A valine on one strand of the target, an SHSP domain-containing protein from Bacteria candidate phyla, offered a binder both a side chain to cover and a backbone to pair with. The binder here was a nanobody. Every structure and every verdict on binding came from computation, not measurement.

Target sequence: MKDNFFIEKAKKEMNTLMDEIIGFSRISIYRKTYFSPPVDIYEANNRFVIIIDVAGINKKQINVSVSDDILIIKGERKRTNAIDENLCYYHMEIEYGPFERRIRIPRNIDIDNMKIEYDNGLLNIEIPLITKQVRKIEIK

Starting nanobody: QVQLVESGGGLVRTGGSLRLSCAASGSTSEDLVFKWYRQAPGLQREWIATIFEDFPAVYASSVEGRFTGSRENEETVYLYLNNLEPEDTAVYYCEVVDEYTGESYWGQGTQVTVSS

The predicted pose of the binder on its target:
């Protein structure tokens, strides 16, 4: 009994902390109808790179669009379930439901040369940066 | 030698639909990516859609929900233009890119005119 209470209390505290870190885009705590997939964003080799964890989502159902300087990625992770159940859950942490990530992109990107790759549940979006050379006049 | 032919443009009333096609011939590559652009009179050329080999098409927000890109086969794509408005009047261009070599080719453009 005591160990069970400690474990359940620790799980609640962890979930609360995770919600605070991720912010308001998460609406439901444990039976989520919305989720926010994890994302990495970085620049390397004159490219703007976005990697999104969309495991379990059919790539053909992922929508990517561009509005001005915002990249919009939408989709839905649906439960794989057995409708046919004497199903008993012992633990449930996988997040399901619709998602929408809106990512601000640099104004100096080459959007029409975007490359997209979906591999093993990771969505990789690479956009070349337009090298704008502001010529510095050296005073010497 | 890759040659790229666009077709399907024309005159249509507001609210109408058109299907543009882009066919790349002479290519030996299987890694072709098609891009659609348009250029309205007096404006700069605007990217509107990219049709990937193995991922859903990506759209500019100005056309999302109204335009749909699809791939017929390795060398031919379509762009379905729905709910057309006079602001969609432009010459529509197709570019094909061989992702393996990085080479790109352009079509001649097809005129789309939307009357009110």
């Amino acid at each position: 009994m005591k160990d069970n209470f400690f474990i359940e209390k620790a799980k609640k505290e962890m979930n609360t902390l995770m919600d605070e870190i991720i912010g308001f885009s998460r609406i439901s705590i444990y039976r989520k109808t919305y989720f926010s997939p994890p994302v990495d964003i970085y620049e390397a080799n004159n490219r703007f790179v976005i990697i999104i964890d969309v495991a379990g989502i059919n790539k053909k159902q992922i929508n990517v669009s561009v509005s001005d300087d915002i990249l919009i990625i939408k989709g839905e992770r649906k439960r794989t379930n057995a409708i046919d159940e004497n199903l008993c859950y012992y633990h449930m942490e996988i997040e399901y439901g619709p998602f929408e990530r809106r990512i601000r992109i640099p104004r100096n990107i080459d959007i029409d040369n975007m490359k997209i790759e979906y591999d093993n549940g990771l969505l990789n979006i690479e956009i070349p940066l337009i090298t704008k050379q502001v010529r510095k006049i050296e005073i010497k | 030698q890759v040659q790229l032919v666009e077709s399907g443009g024309g005159l249509v009333r507001t609210g109408g639909s058109l299907r543009l096609s882009c066919a790349a011939s002479g290519s030996t590559s299987e890694d072709l990516v098609f891009k659609w652009y348009r250029q309205a009179p007096g404006l700069q050329r605007e990217w509107i859609a990219t049709i990937f080999e193995d991922f859903p098409a990506v759209y500019a927000s100005s056309v999302e929900g109204r335009f749909t890109g699809s791939r017929e086969n390795e060398e031919t794509v379509y762009l379905y233009l729905n709910n057309l408005e006079p602001e969609d009047t432009a010459v529509y261009y197709c570019e094909v890119v061989d992702e393996y070599t990085g080479e790109s080719y352009w079509g001649q453009g097809t005129q789309v005119t939307v009357s009110s």

That valine, target Val66, formed backbone hydrogen bonds with binder Tyr59 and Ser61. In the binder's CDR2 loop, Phe52 lay against target Ile116, Asp54 formed a salt bridge with target Lys59, and Phe55 nestled among target Lys59, Ile62, Val64, Ile116, Tyr118 and Leu123. Each mutant was built from, and compared with, the best binder so far, called the template.

Together, p.Lys35Arg, p.Phe52Leu and p.Phe55Ile in the binder were expected to lower affinity sharply. In CDR1, Lys35 had hydrogen-bonded to target Asp112 and Asn113, while both phenylalanines had covered target Ile116. The mutant could not be placed reliably, so lost aromatic packing was only a possible cause.

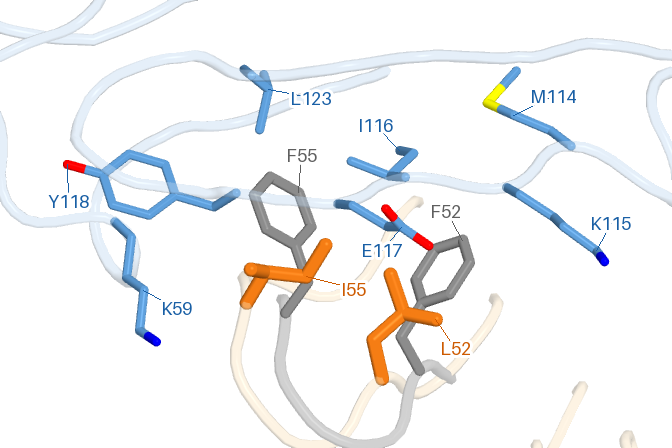
Substitutions p.Phe55Ile and p.Phe52Leu, with old side chains gray, new ones orange, and target residues, including Ile116 and Tyr118, blue. Only one of the repeated predictions is pictured each time, with dashes for its possible hydrogen bonds; the description keeps to bonds found in a majority of the models.

The pair p.Ala57Ile and p.Tyr59Leu appeared beneficial to predicted binding, and this mutant became the template. Binder residue 57 still only grazed target Val64, and Leu59 kept the backbone bond to target Val66. Elsewhere, binder Phe52 gained contact with target Met114, while Asp54 lost a backbone hydrogen bond to target Lys59. These contacts did not clearly explain the gain.

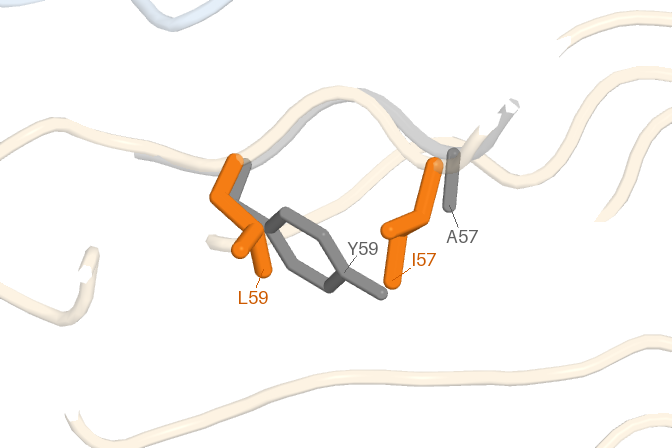
Substitutions p.Tyr59Leu and p.Ala57Ile, with no target residue near enough to draw.

The p.Phe55Tyr and p.Leu59Ile mutant was predicted to lose much of its affinity. In the template, Phe55 sat among target Ile62, Val64, Ile116 and Leu123. A hydroxyl may have been costly in such nonpolar surroundings, but no dependable structure emerged, and the substitution at 59 could have contributed.

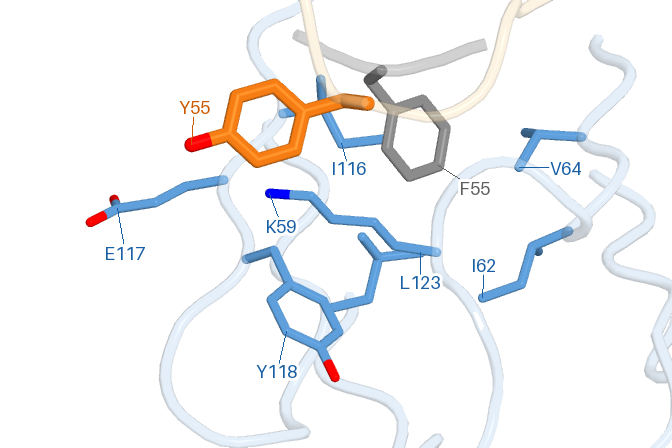
Substitution p.Phe55Tyr beside target Ile62, Val64, Ile116 and Leu123.

Modelled affinity after p.Asp54Tyr and p.Val58Phe was greatly reduced. The first substitution removed the charge that had paired with target Lys59; the second put a ring where valine had fitted against target Val64 and Met114. Charge loss and crowding were both plausible, though the new arrangement remained uncertain.

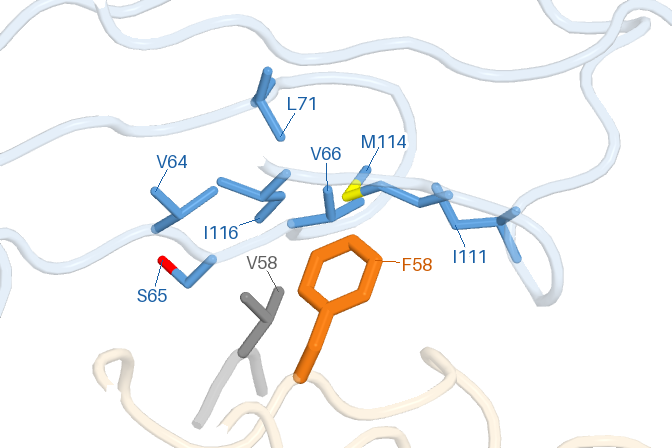
Substitution p.Val58Phe beside target Val64, Val66 and Met114.

As a result of p.Phe55Trp and p.Ile57Trp, computed affinity decreased steeply. Binder Phe55 had occupied the hydrophobic patch around target Ile116, whereas Ile57 had only brushed target Val64. The bulky indoles may have been hard to accommodate, but there was no trustworthy pose to check.

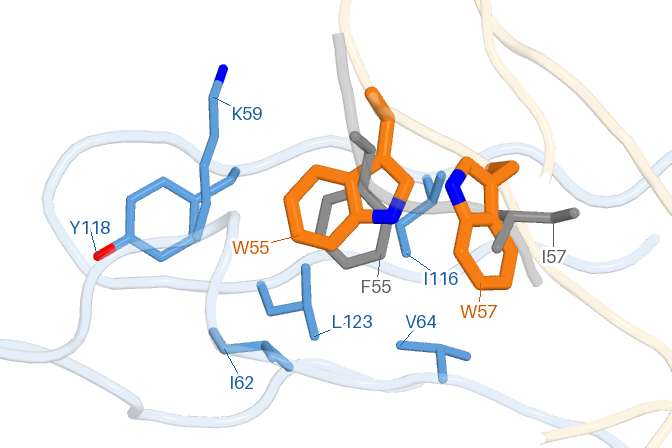
Substitutions p.Phe55Trp and p.Ile57Trp near target Ile62, Val64 and Ile116.

The binder was changed by p.Phe52Leu, p.Asp54Leu and p.Phe55Trp, and severe impairment of predicted binding followed. Binder Phe52 had rested on target Met114, Lys115 and Ile116. That contact, the salt bridge to target Lys59 and the packing of binder residue 55 were all at stake together, and the new contacts were unresolved.

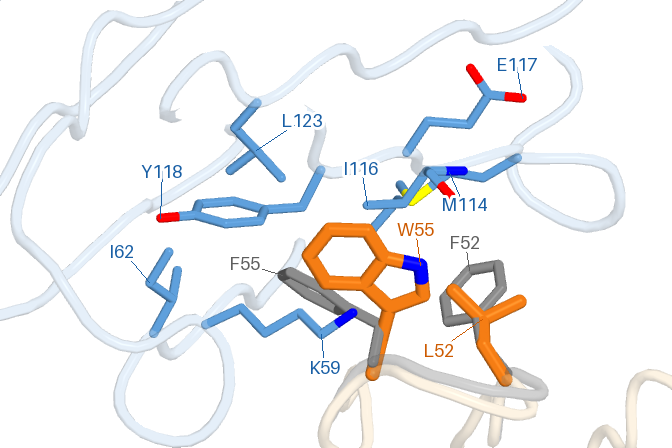
Substitutions p.Phe55Trp and p.Phe52Leu, laid onto the template's pose, near target Met114, Ile116 and Tyr118.

Introducing p.Phe52Leu and p.Phe55Leu was expected to lower affinity greatly. Leucine preserved hydrophobicity but offered less surface than the rings that had flanked target Ile116. Shrinking both at once perhaps left too little packing, although the model settled on no clear complex.

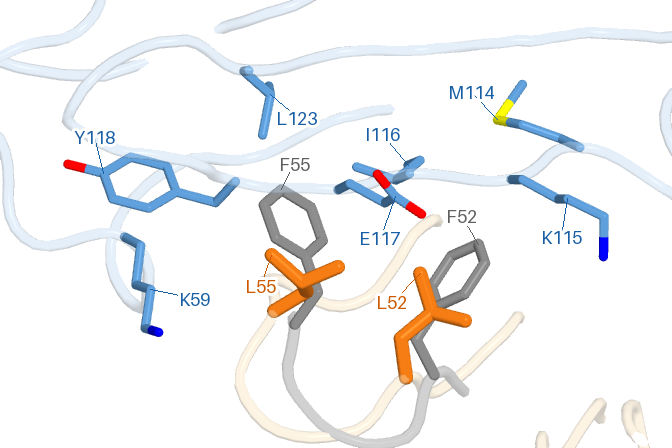
Substitutions p.Phe55Leu and p.Phe52Leu around target Met114, Ile116 and Tyr118.

The combination of p.Asp54Asn, p.Pro56Ala and p.Val58Leu appeared highly detrimental to modelled binding. Binder Pro56 had leaned on target Lys59 and Lys60. Mild as they looked, these substitutions removed a charge, freed a constrained backbone and reshaped the side chain facing target Val64. Without a reliable structure, their effects could not be traced.

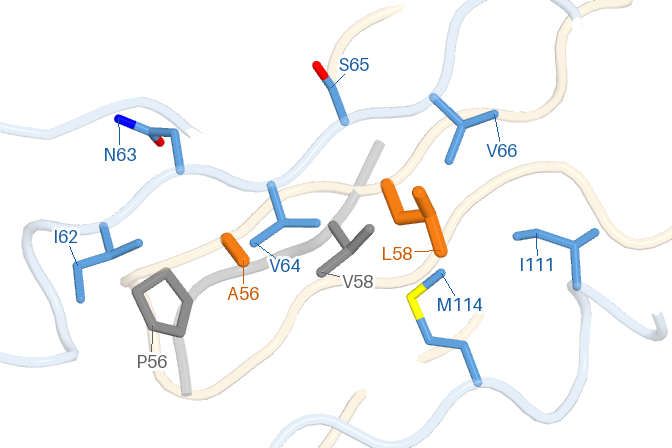
Substitutions p.Val58Leu and p.Pro56Ala near target Ile62, Val64 and Met114.

The p.Lys35Arg and p.Asp54Tyr mutant was predicted to lose a great deal of affinity. Binder Arg35 kept the hydrogen bonds to target Asn113 and the Asp112 backbone, and added packing against Asp112. Binder Tyr54 made a backbone hydrogen bond to target Lys59, but the salt bridge was gone. The missing charge seemed the likelier cause, though it was not tested alone.

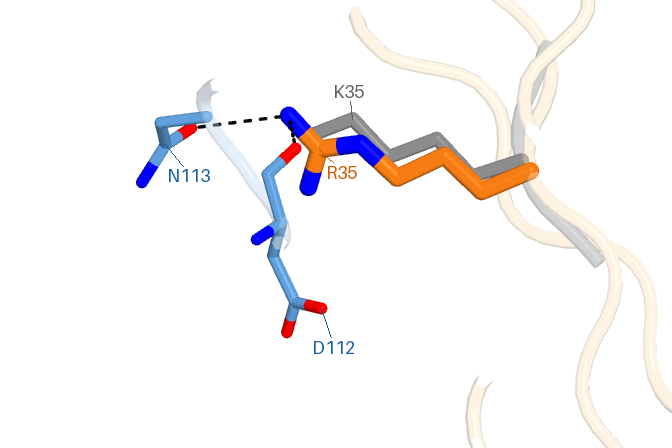
Substitution p.Lys35Arg beside target Asp112 and Asn113.

Computed affinity after p.Phe52Trp and p.Val58Ala was much reduced. Both original side chains had touched target Met114; one now grew while the other shrank. The binder's placement became uncertain, suggesting that this surface needed a particular shape as well as hydrophobicity.

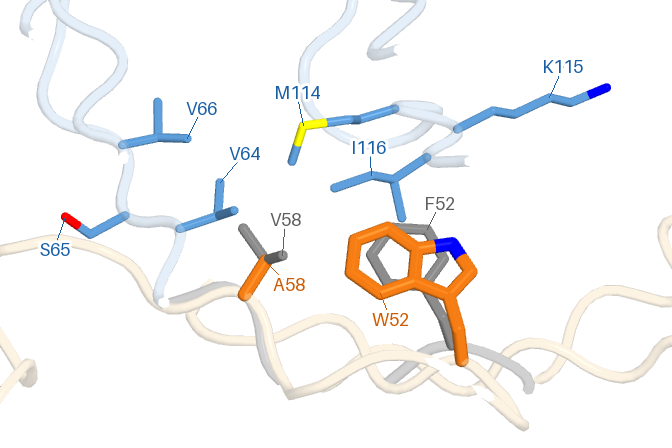
Substitutions p.Phe52Trp and p.Val58Ala near target Val64, Met114 and Ile116.

With p.Pro56Arg and p.Leu59Gln, predicted affinity decreased sharply. Arginine brought positive charge to where proline had met target Lys59 and Lys60, possibly causing repulsion. Glutamine could in principle have kept the backbone bond to target Val66, but no credible pose showed whether it did.

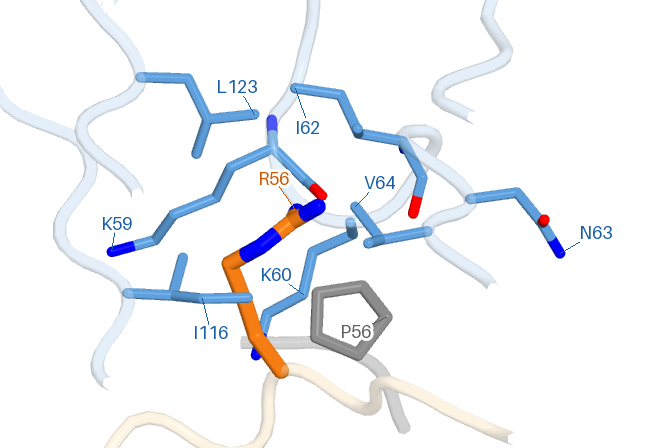
Substitution p.Pro56Arg, laid onto the template's pose, near target Lys59, Lys60 and Ile62.

The binder received p.Asp54Tyr and p.Val58Asn, and modelled binding was heavily impaired. Target Lys59 lost its acidic partner, and a polar amide replaced the valine against target Val64 and Met114. Burying an amide without hydrogen bonds is usually costly, although the geometry here went undetermined.

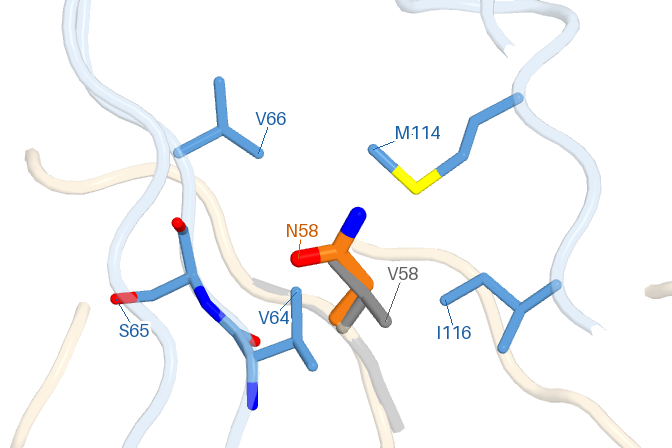
Substitution p.Val58Asn, laid onto the template's pose, near target Val64 and Met114.

Together, p.Phe55Leu, p.Leu59Tyr and p.Tyr100Asp were expected to raise affinity, and this mutant became the template, retaining Ile57. Binder Leu55 lay against target Ile116 and Tyr118, while binder Pro56 left target Lys59 and Lys60 for Leu123. The restored Tyr59 paired its backbone with target Val64 as well as Val66. Binder Asp54 regained its backbone bond to target Lys59 and binder Glu64 gained packing against target Asn63, though Lys35 lost its bond to target Asn113. Residue 100, in CDR3, made no steady contact before or after. The gain may have reflected a resettled CDR2, with no single substitution earning the credit. Leucine at 55 was evidently acceptable in this setting, where Phe52 remained.

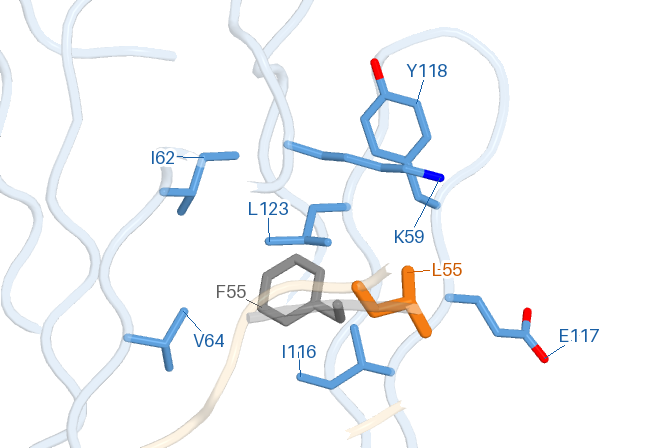
Substitution p.Phe55Leu beside target Ile116, Tyr118 and Leu123.

The set p.Glu30Ser, p.Glu53Asn and p.Leu55Ser appeared detrimental to predicted binding. Binder residues 30 and 53 had no lasting target contact in either form. Binder Ser55 still touched target Ile116 and hydrogen-bonded to its backbone, but no longer reached Tyr118. Binder Asp54 lost its backbone bond to target Lys59 and the template's salt bridge to Lys60, and binder Ser61 lost a bond to target Val66. The new hydrogen bond apparently did not repay these losses.

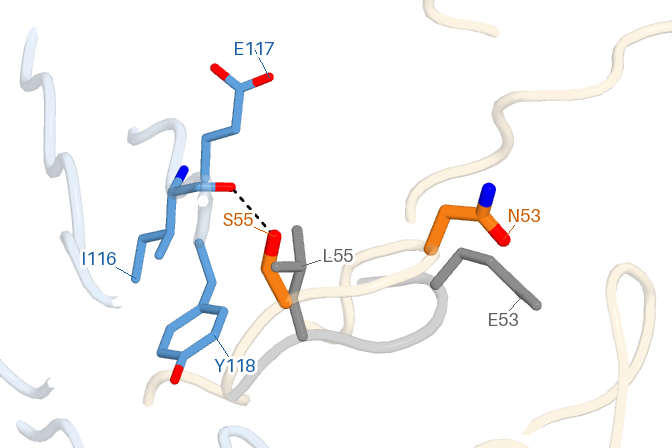
Substitutions p.Leu55Ser and p.Glu53Asn near target Ile116, Glu117 and Tyr118.

The p.Asp54Asn and p.Leu55Gly mutant was computed to lose affinity by a wide margin. Binder Asn54 hydrogen-bonded to target Lys59 and the Tyr118 backbone but formed no salt bridges, and Gly55 scarcely reached those residues. Binder Pro56 gained contact with target Val64, yet framework Tyr37, Trp47 and Ser61 lost interactions with target Asp112, Ile111 and Val66, respectively. Removing charge and bulk together seemed to disturb the wider interface.

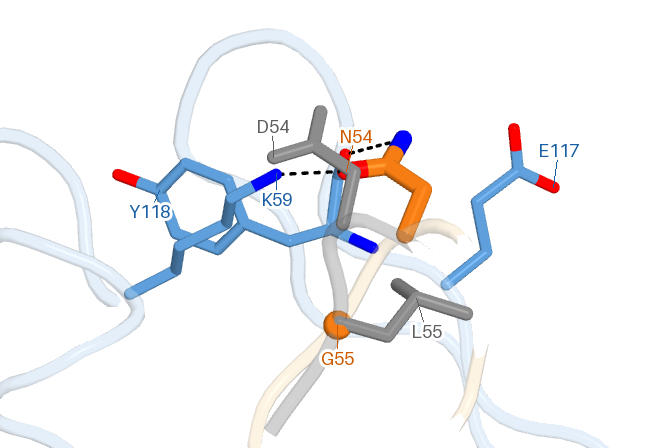
Substitutions p.Asp54Asn and p.Leu55Gly near target Lys59 and Tyr118, with the template laid onto the new pose.

Predicted affinity after p.Ile57Leu and p.Val58Asp was drastically reduced. Binder Ile57 had been marginal to the interface, whereas Val58 had covered target Val64 and Met114. A carboxylate on that nonpolar surface was the more natural suspect, though no secure model of the complex was obtained.

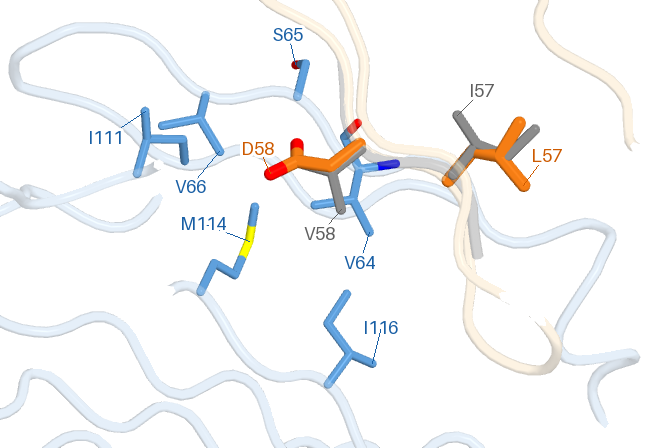
Substitutions p.Val58Asp and p.Ile57Leu, laid onto the template's pose, near target Val64 and Met114.

As a result of p.Phe52Tyr and p.Asp54Thr, modelled affinity fell steeply. The ring that had met target Met114 and Ile116 acquired a hydroxyl, and threonine could not replace the salt bridges to target Lys59 and Lys60. Either might have mattered; the mutant's contacts could not be established.

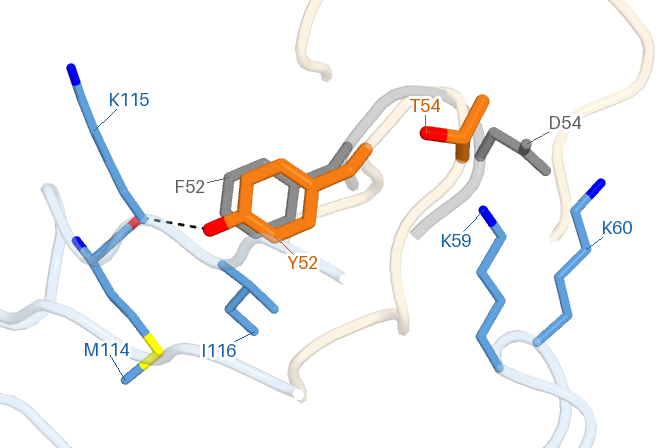
Substitutions p.Phe52Tyr and p.Asp54Thr near target Lys59, Lys60, Met114 and Ile116.

The binder was altered by p.Phe52Asp, p.Val58Glu and p.Tyr59Asp, and the prediction was severe impairment of binding. Acids replaced the side chains covering target Val64, Met114 and Ile116, as well as the tyrosine whose backbone had paired with the target strand. No convincing complex emerged, plausibly because charges are expensive to strip of water.

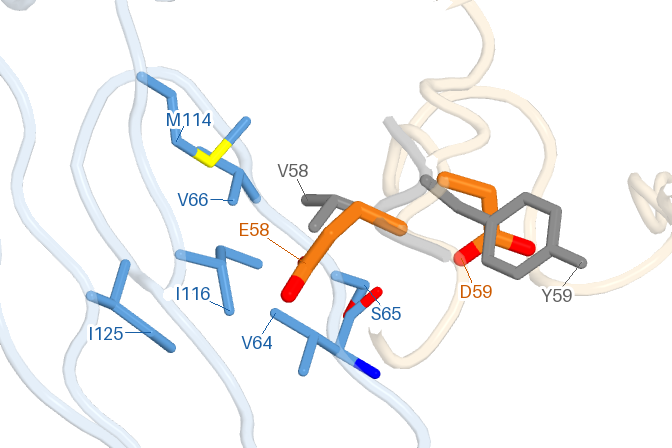
Substitutions p.Val58Glu and p.Tyr59Asp, laid onto the template's pose, near target Val64, Val66 and Met114.

The best design overall was the template produced by p.Phe55Leu, p.Leu59Tyr and p.Tyr100Asp. It differed from the start by p.Phe55Leu, p.Ala57Ile and p.Tyr100Asp, and was predicted to bind far better, with a confidently modelled interface.

Final nanobody: QVQLVESGGGLVRTGGSLRLSCAASGSTSEDLVFKWYRQAPGLQREWIATIFEDLPIVYASSVEGRFTGSRENEETVYLYLNNLEPEDTAVYYCEVVDEDTGESYWGQGTQVTVSS

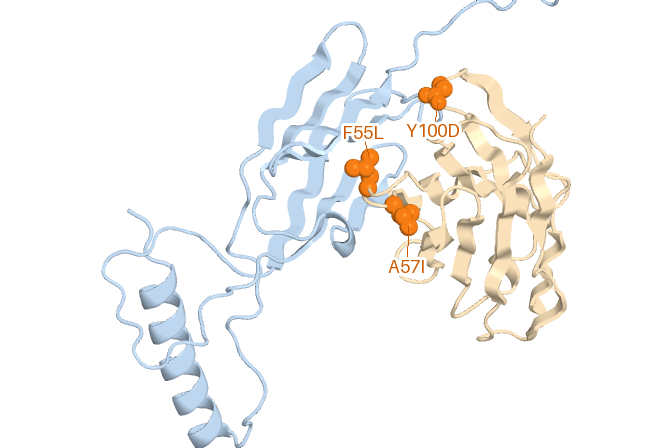
The whole final complex, with the target pale blue, the binder pale orange and side chains differing from the start as orange spheres.

The predictions favored a binder that paired its backbone, at positions 59 and 61, with the target strand carrying Val64 and Val66. Around that pairing they favored hydrophobic binder side chains of fitting size: Phe52 against target Met114 and Ile116, leucine or phenylalanine at 55 against target Ile116, Pro56 against target Ile62 and Leu123, Val58 against target Val64 and Met114, and Trp47 against target Val66 and Ile111. Polar contacts completed the interface, with binder Asp54 bridging to target Lys59 and Lys60, binder Glu64 to target Lys74, and binder Lys35 and Tyr37 hydrogen-bonding to target Asp112.

The predictions disfavored mutants that removed the acid at 54, replaced Phe52, Pro56 or Val58, or put tryptophan, tyrosine, isoleucine, serine or glycine at 55. Because substitutions always came in groups, each of these preferences remained an inference.